# An antibody Fv against the strands and loops of a VOC family protein

A valine, set between a proline and a lysine on a β-strand, meets a pair of phenylalanines from the starting antibody. It belongs to the target, a VOC family protein from Verrucomicrobiales, at a site that mixes acidic and aromatic side chains.

Target sequence: MDRKPQLKNVNWIDMIVRDPDKVSSFYTDVIGMTREPVKEDEEHTSYSLHDDTGEEVLGICDEGVFPDWVQGWLPYIDIDDFETRIAKVVESGGEIIKSMTMDYNWKGQRMCLVRDPSGAPIMLCESNPKP

Starting Fv: VH: EVQLQQSGAELVKPGASVKLSCTASGFIGRFDFIHWVKQRPEQGLEWIGRINLFNGKTKYDPKFQGKATITADTSSNTAYLQLSSLTSEDTAVYYCARNYSMRYWGQGTTLTVSS VL: DIVLTQSQKFMSTSVGDRVSVTCKASQNVDVYLAWYQQKPGQSPKALIYSSSNRYSGVPDRFTGSGSGTDFTLTISNVQSEDLAEYFCQQQISWLNTFGGGTKLEIK

Predicted structure:
Amino acid sequence: MDRKPQLKNVNWIDMIVRDPDKVSSFYTDVIGMTREPVKEDEEHTSYSLHDDTGEEVLGICDEGVFPDWVQGWLPYIDIDDFETRIAKVVESGGEIIKSMTMDYNWKGQRMCLVRDPSGAPIMLCESNPKP
Amino acid sequence: EVQLQQSGAELVKPGASVKLSCTASGFIGRFDFIHWVKQRPEQGLEWIGRINLFNGKTKYDPKFQGKATITADTSSNTAYLQLSSLTSEDTAVYYCARNYSMRYWGQGTTLTVSS
Amino acid sequence: DIVLTQSQKFMSTSVGDRVSVTCKASQNVDVYLAWYQQKPGQSPKALIYSSSNRYSGVPDRFTGSGSGTDFTLTISNVQSEDLAEYFCQQQISWLNTFGGGTKLEIK
């Protein structure tokens, strides 16, 4: 049996939710994933989900850690020509929610949290930040 | 597949500082941790601390505060462990490990502190 | 701090035997205890997460069990390549701690 092709530009997928314990339990009960708590800070516990090989494959992330983000499934998608492509978001019917650079001792990868015309959130990530 | 590549062995004098590196491949979202672990000869594993490669936040075992500094460079997916004011007690193998669960381990870097 | 105690520092066994490595936590860690194998001259290798879940590629003769404070890694049908030191580790706290290790000798 051949697997379906993977999406080449998708780096990762997280899910941003209000109740990580309840939501992660759904995936353990319904899909048979297993979970580990991730103590993000004193007040927020999220969960990492493992697939049937034991690999961590999905974050069920507490929305409270970054309250100005969005809820729901959040794929991280690499794009080239970052500035040019971000400039097209609004004219193509999307919405820019937040532009960011990964912080604290980091240089490089820019990201832009957007909604597509359906309202679905996507994190657009700069591939190959300049030399 | 998922690989952690650590820098090579170091021989340094007491009182110096050293900076060890650990390069990871791939992006794994908001829970992308690099941990550092110390193992002295004939001794067990000591967790030094971690950095979240997504947001740069660090946590340290209090025993290593002031001794260890963990940083990272997202453009190269590299985490660093800097050890200051080196003494013979710092002679050890230093491992990095990735994911919250410490699923993947680097090959280790041997640090020797000797006059 | 959560202290993990592996009361047996050394164990000796023979190929084909069944051996159990124990780990006792000073506080309740629920099921959030992992097991690692470190063969001589090698990096640690992850075997078990959350008490009883094997990673892919780990032989099914390795079985983890326990919850709360008492945990066991059982190796059935021991093989010569199981010569290693075995460590437990908890991640219920951000301040991770390891057990002291149990060296398994195969005769």

All structures and binding outcomes here are a model's predictions, not measurements. Binder residues are marked HC (heavy chain) or LC (light chain), and unmarked residues are the target's. Numbering is sequential along each chain.

That valine is V38, and its neighbours are HC F31, HC F33 and HC Y100. Salt bridges join HC R30 to E40 and HC R103 to E55. Each round is compared with the reference, the best design so far.

## Round 1

HC F54L, LC S50F and LC S56A are together predicted to be harmful. In CDR-H2, HC F54 lies against F66, W69, Y76 and M102, while the smaller leucine reaches only F66 and M102. In CDR-L2, the alanine loses a backbone hydrogen bond to T53, and the new phenylalanine spreads over T34, R35, E36 and H50. The pose shifts, so the lost aromatic contacts are only one possible cause.

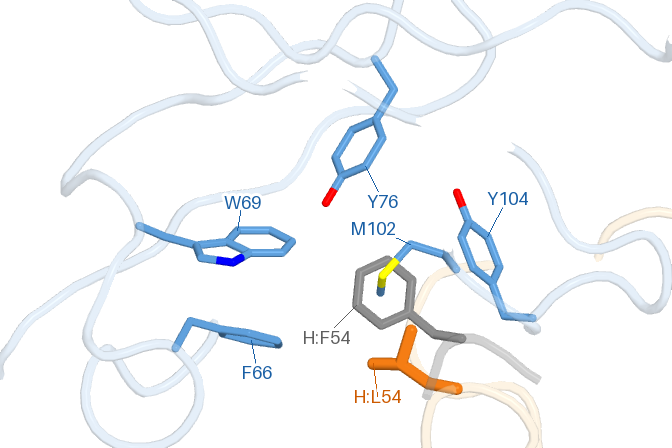
HC F54L near F66, W69, Y76, M102 and Y104, with the old side chain gray, the new one orange and the target blue. Throughout, dashed lines are the polar contacts of just the one model drawn; only those that persist from model to model count as bonds in the text.

## Round 2

HC F27W, HC R50S and LC S56V are predicted to be harmless but bring no gain, so the reference stays. The CDR-H1 tryptophan keeps W12 and leaves N11. HC S50 gives up the arginine's hydrogen bond to the K39 backbone, while LC V56 preserves the main-chain bond to T53. A new hydrogen bond from LC S50 to E36 may offset the losses.

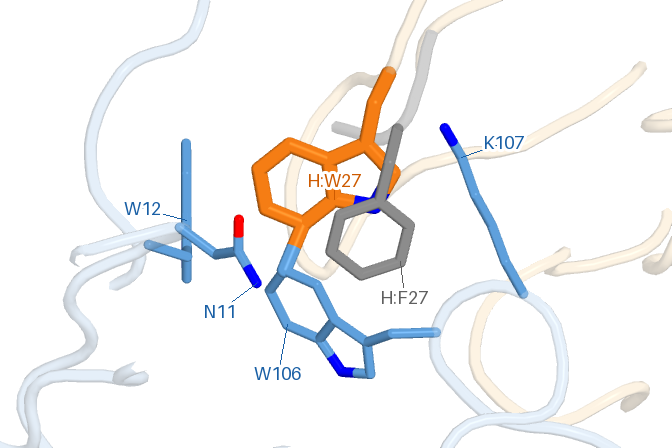
HC F27W beside N11, W12, W106 and K107, with the old binder laid onto the new pose.

## Round 3

With HC F31D, HC R50K and HC S101Y, the predicted effect is strongly negative. The model cannot place this binder reliably, so its contacts are unknown. In the reference, HC F31 of CDR-H1 covers V38, S46, Y47, S48, G59 and C61. Burying aspartate on that uncharged surface would plausibly be costly, though the other substitutions may contribute.

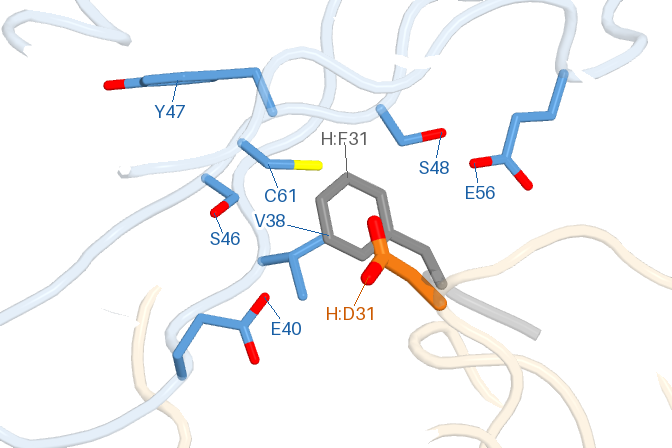
HC F31D at the site formed by V38, E40, S46, Y47, S48, E56 and C61.

## Round 4

HC G56H with HC N99R gives a better predicted binder, which becomes the reference. In CDR-H3, the asparagine only grazes E56, whereas the arginine rests against it and hydrogen-bonds to its backbone. A long, positive side chain should suit this acidic loop. The CDR-H2 histidine merely brushes N105, but HC T74 gains a backbone bond to K107, so the benefit may be shared.

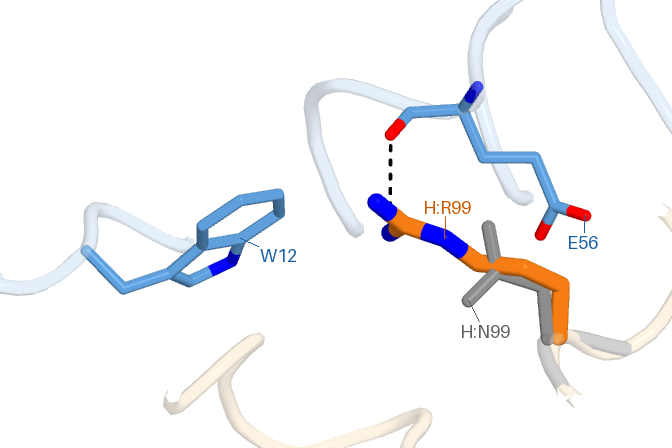
HC N99R with W12 and E56.

## Round 5

LC Y55F and LC W94V are predicted to be helpful, and both are carried forward. Without its hydroxyl, the CDR-L2 ring moves from G54 to H50. In CDR-L3, valine settles against K39, D41 and E42, where tryptophan made only glancing contact. HC R99 also trades its backbone bond for a salt bridge with E56. Less bulk may let the Fv seat more closely.

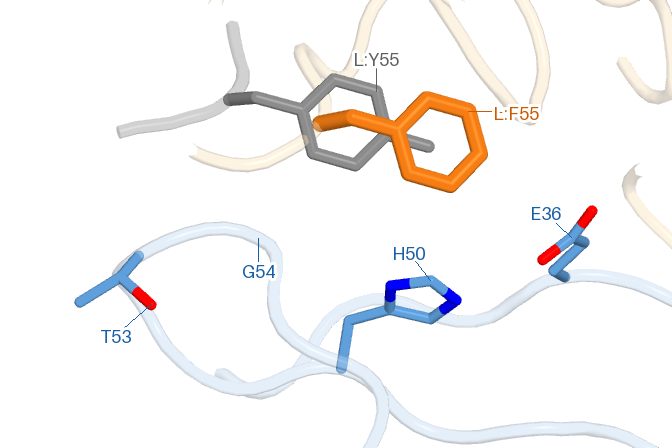
LC Y55F among E36, H50, T53 and G54.

## Round 6

HC D32R and LC S50Q make a much poorer predicted binder. The CDR-H1 aspartate lay against Y104; the arginine instead meets F66 and forms a salt bridge with E40. The glutamine keeps serine's hydrogen bond to the R35 backbone and adds contact with that residue. These gains look attractive, but the pose shifts, suggesting that the longer side chains disturb the overall fit.

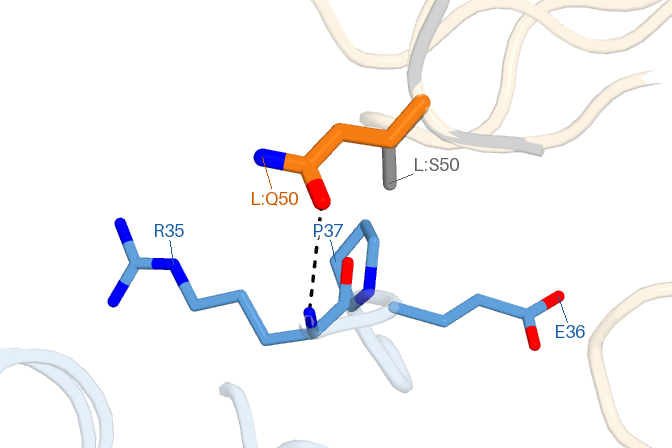
LC S50Q beside R35, E36 and P37.

## Round 7

The predicted effect of HC F27Y with HC S101H is strongly negative. HC F27 touches N11, W12, Y76, Y104 and M111, but tyrosine retains only W12 and Y104. In CDR-H3, histidine leans on E36 without the hydrogen bond that serine made. Either an awkward hydroxyl or a crowding imidazole could be responsible. Size alone is a doubtful explanation at HC position 27, since round 2 accommodated tryptophan.

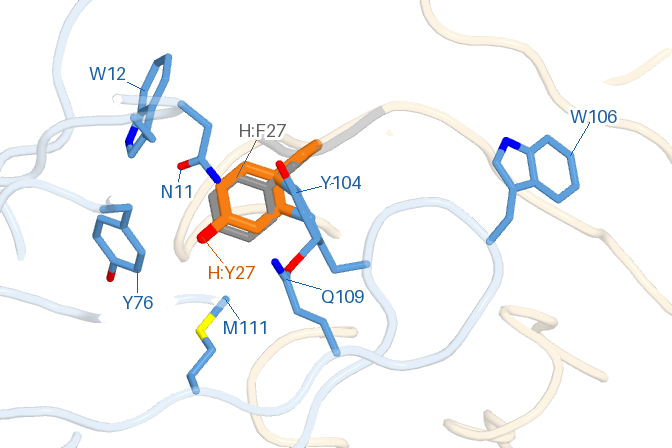
HC F27Y with N11, W12, Y76, Y104, W106, Q109 and M111.

## Round 8

HC R99E and LC S56N are predicted to be very harmful. The salt bridge from HC R99 to E56 gives way to a close approach of like charges. The CDR-L2 asparagine still hydrogen-bonds to E55, although it fits less snugly than serine. Repulsion from the acidic loop is the likelier cause, but neither substitution is tested alone.

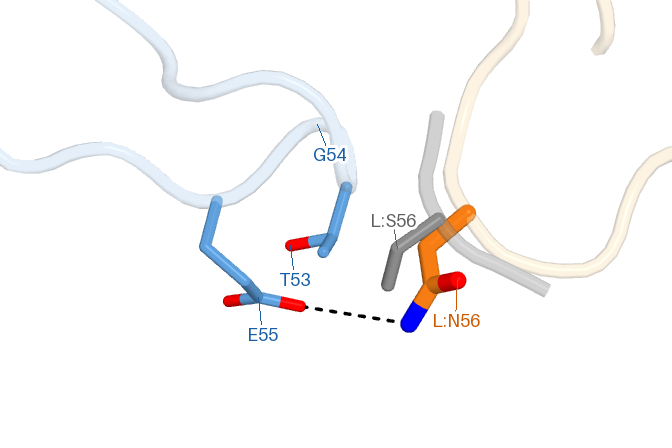
LC S56N next to T53, G54 and E55.

## Round 9

HC I28T, HC Y100N and LC Q91R yield a better predicted binder, and all are kept in the new reference. In CDR-L3, arginine turns a hydrogen bond with E36 into a salt bridge. HC Y100 lay along P37, V38 and K39; the compact asparagine keeps V38, bonds to the P37 backbone and reaches E56 through its own main chain. HC R99 now pairs with E55, while HC T28 only skims the target.

Improved polar pairing plausibly explains the gain. HC F27 leaves Y76 and M111 here, as it did in rounds 6 and 8, so that loss alone does not decide an outcome.

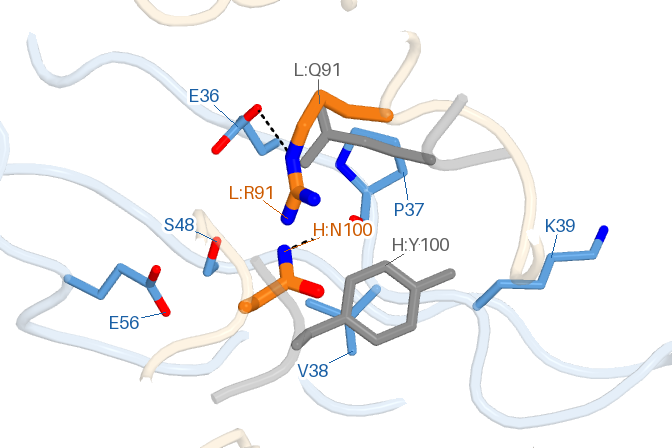
HC Y100N and LC Q91R around E36, P37, V38, K39, S48 and E56.

## Round 10

For HC T28L and HC D32N, both in CDR-H1, the predicted effect is negative. Leucine scarcely touches W12, and neither residue at HC position 32 holds a steady contact, so direct interactions explain little. Elsewhere, hydrogen bonds from HC G29 to Y104 and from HC H56 to the D103 backbone disappear. The substitutions may act through loop shape.

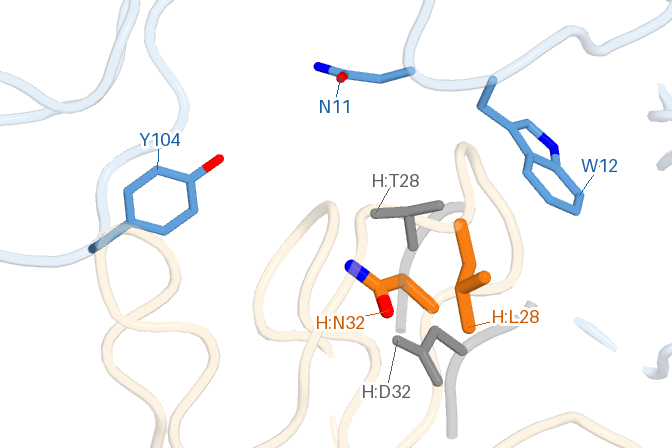
HC T28L and HC D32N near N11, W12 and Y104.

## Round 11

HC F31I, HC K59L and HC S101N produce a poorer predicted binder. Isoleucine retains C61 but not the V38, S46, S48 and G59 contacts of the phenyl ring. HC L59, in CDR-H2, hardly reaches the target. HC N101 preserves the bonds to E56 and adds contacts with H50 and G54. The likeliest reading is that a branched aliphatic group cannot replace a flat ring across these strands.

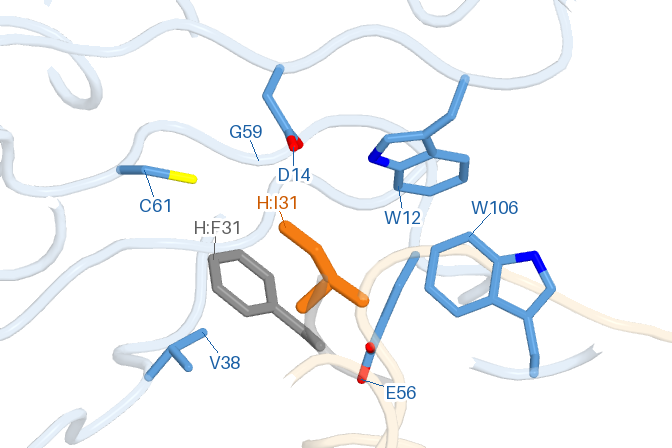
HC F31I with W12, D14, V38, E56, G59, C61 and W106.

## Round 12

HC T28L, HC R99N and LC V94W are predicted to be harmful. HC N99 still touches E56 but cannot form the salt bridge to E55. LC W94 contacts K39 just as valine does, and HC L28 remains marginal. The result fits a preference for positive charge at HC position 99, although the leucine also featured in the setback of round 10.

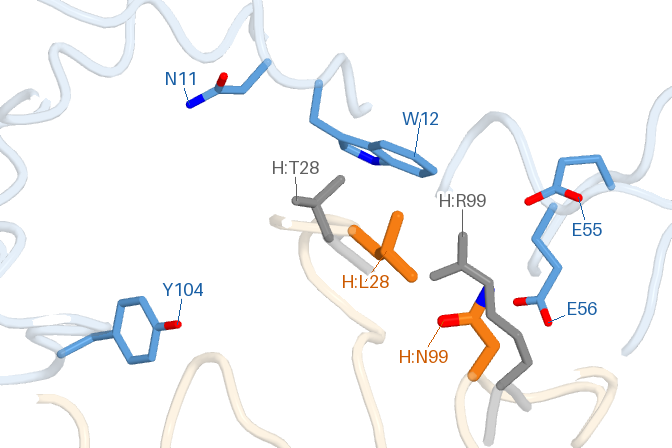
HC R99N and HC T28L with N11, W12, E55, E56 and Y104.

## Round 13

Combining HC F54Y, LC F55L and LC S93R has a negative predicted effect. The tyrosine keeps M102 and Y104 but loses Y76, perhaps because its hydroxyl fits poorly there. LC L55 still meets G54, and LC R93 stays at the fringe of K39. HC R30 also loses its salt bridge to E40 and its contacts with D14 and F66, which could matter as much.

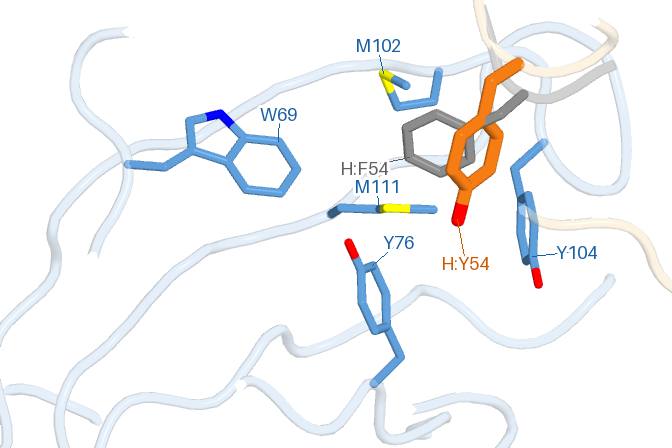
HC F54Y among W69, Y76, M102, Y104 and M111.

## Round 14

HC T28I, HC H56G and LC F55Y restore starting residues and give a poorer predicted binder. Glycine removes the histidine's hydrogen bond to the D103 backbone. Isoleucine gains contact with W12, and the LC ring touches G54 with or without a hydroxyl. The bonds from HC G29 to Y104 and HC R103 to T53 also go, suggesting that these polar links outweigh extra contact with W12.

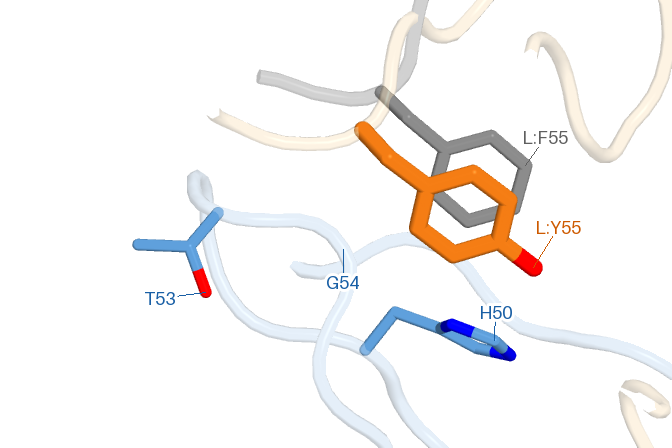
LC F55Y beside H50, T53 and G54.

## Round 15

The pairing of HC L53F and HC R103G is predicted to be harmful. In CDR-H3, glycine abolishes both the salt bridge to E55 and the hydrogen bond to the T53 backbone. In CDR-H2, phenylalanine loses even the leucine's faint contact with D103 and Y104. Removing a charge partner from the acidic loop is the more evident cost.

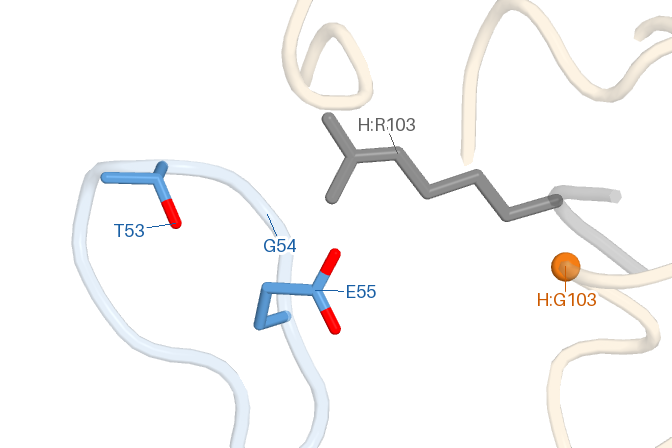
HC R103G near T53, G54 and E55.

## Round 16

HC F54T with LC Y49L is a far poorer predicted binder. Threonine loses Y76 and only brushes M102, Y104 and N105. The framework residue LC Y49 hydrogen-bonds to T34 and lies across T34, E36, H50 and G54; leucine keeps only E36 and H50. Stripping an aromatic ring from each chain probably loosens both sides of the interface.

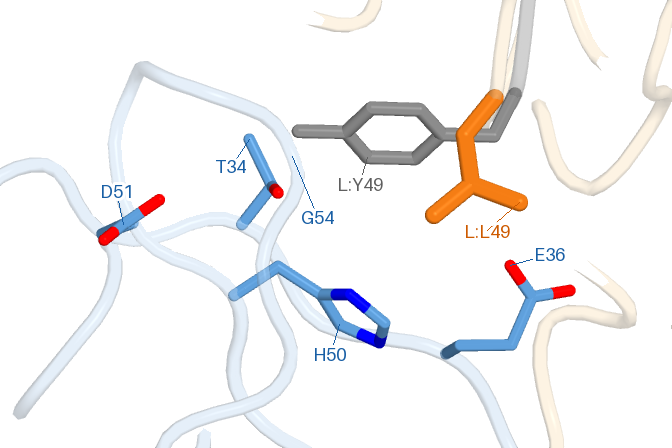
LC Y49L with T34, E36, H50, D51 and G54.

## Round 17

HC L53F and HC Y104N have a negative predicted effect. The CDR-H3 tyrosine rests on E55 and hydrogen-bonds to it, whereas asparagine makes no lasting contact, presumably for lack of reach. HC F53 only grazes D103. Because it also appears in round 15, the phenylalanine may share the blame for both results.

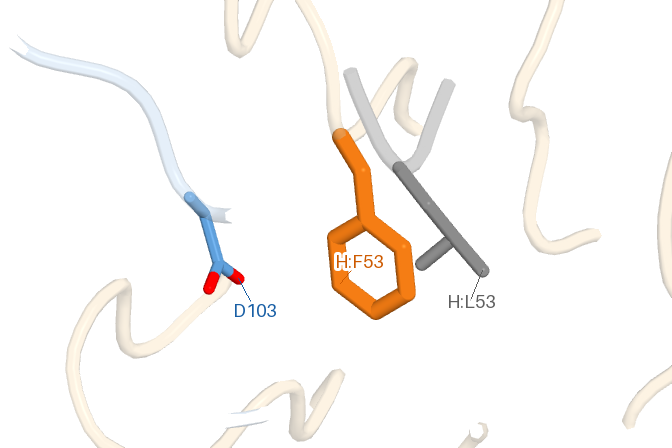
HC L53F next to D103.

## What the target asks of a binder

The best design is the reference from round 9, a far better predicted binder than the start, with a confidently modelled interface. It carries HC I28T, HC G56H, HC N99R, HC Y100N, LC Y55F, LC Q91R and LC W94V.

Final Fv: VH: EVQLQQSGAELVKPGASVKLSCTASGFTGRFDFIHWVKQRPEQGLEWIGRINLFNHKTKYDPKFQGKATITADTSSNTAYLQLSSLTSEDTAVYYCARRNSMRYWGQGTTLTVSS VL: DIVLTQSQKFMSTSVGDRVSVTCKASQNVDVYLAWYQQKPGQSPKALIYSSSNRFSGVPDRFTGSGSGTDFTLTISNVQSEDLAEYFCQQRISVLNTFGGGTKLEIK

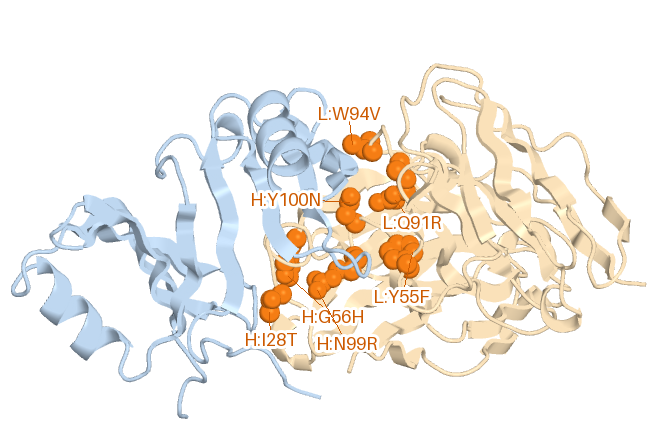
The final complex, with the target pale blue, the binder pale orange and side chains that differ from the start as orange spheres.

Since substitutions always came in groups, preferences at single positions are inferences. The predictions favor aromatic rings on the broad patches: HC F31 over V38 and the neighbouring strands, HC F54 against Y76, M102 and Y104, and LC Y49 across T34 and H50.

They also favor positive charge facing the glutamates, with HC R99 and HC R103 at E55, LC R91 at E36 and HC R30 at E40. Hydrogen-bonding groups complete the fit: compact HC N100 and HC S101 near E56, HC Y104 at E55, and HC H56 at the D103 backbone. HC T28, LC F55 and LC V94 belong to the favored combinations, though their own roles are less clear.

The predictions argue against acidic residues at HC positions 31 and 99, against shrinking the key aromatics, and against adding hydroxyls to HC F27 or HC F54. Extra bulk at HC positions 32 and 53 or LC position 50 also accompanies poorer predicted binding, even where it creates new contacts.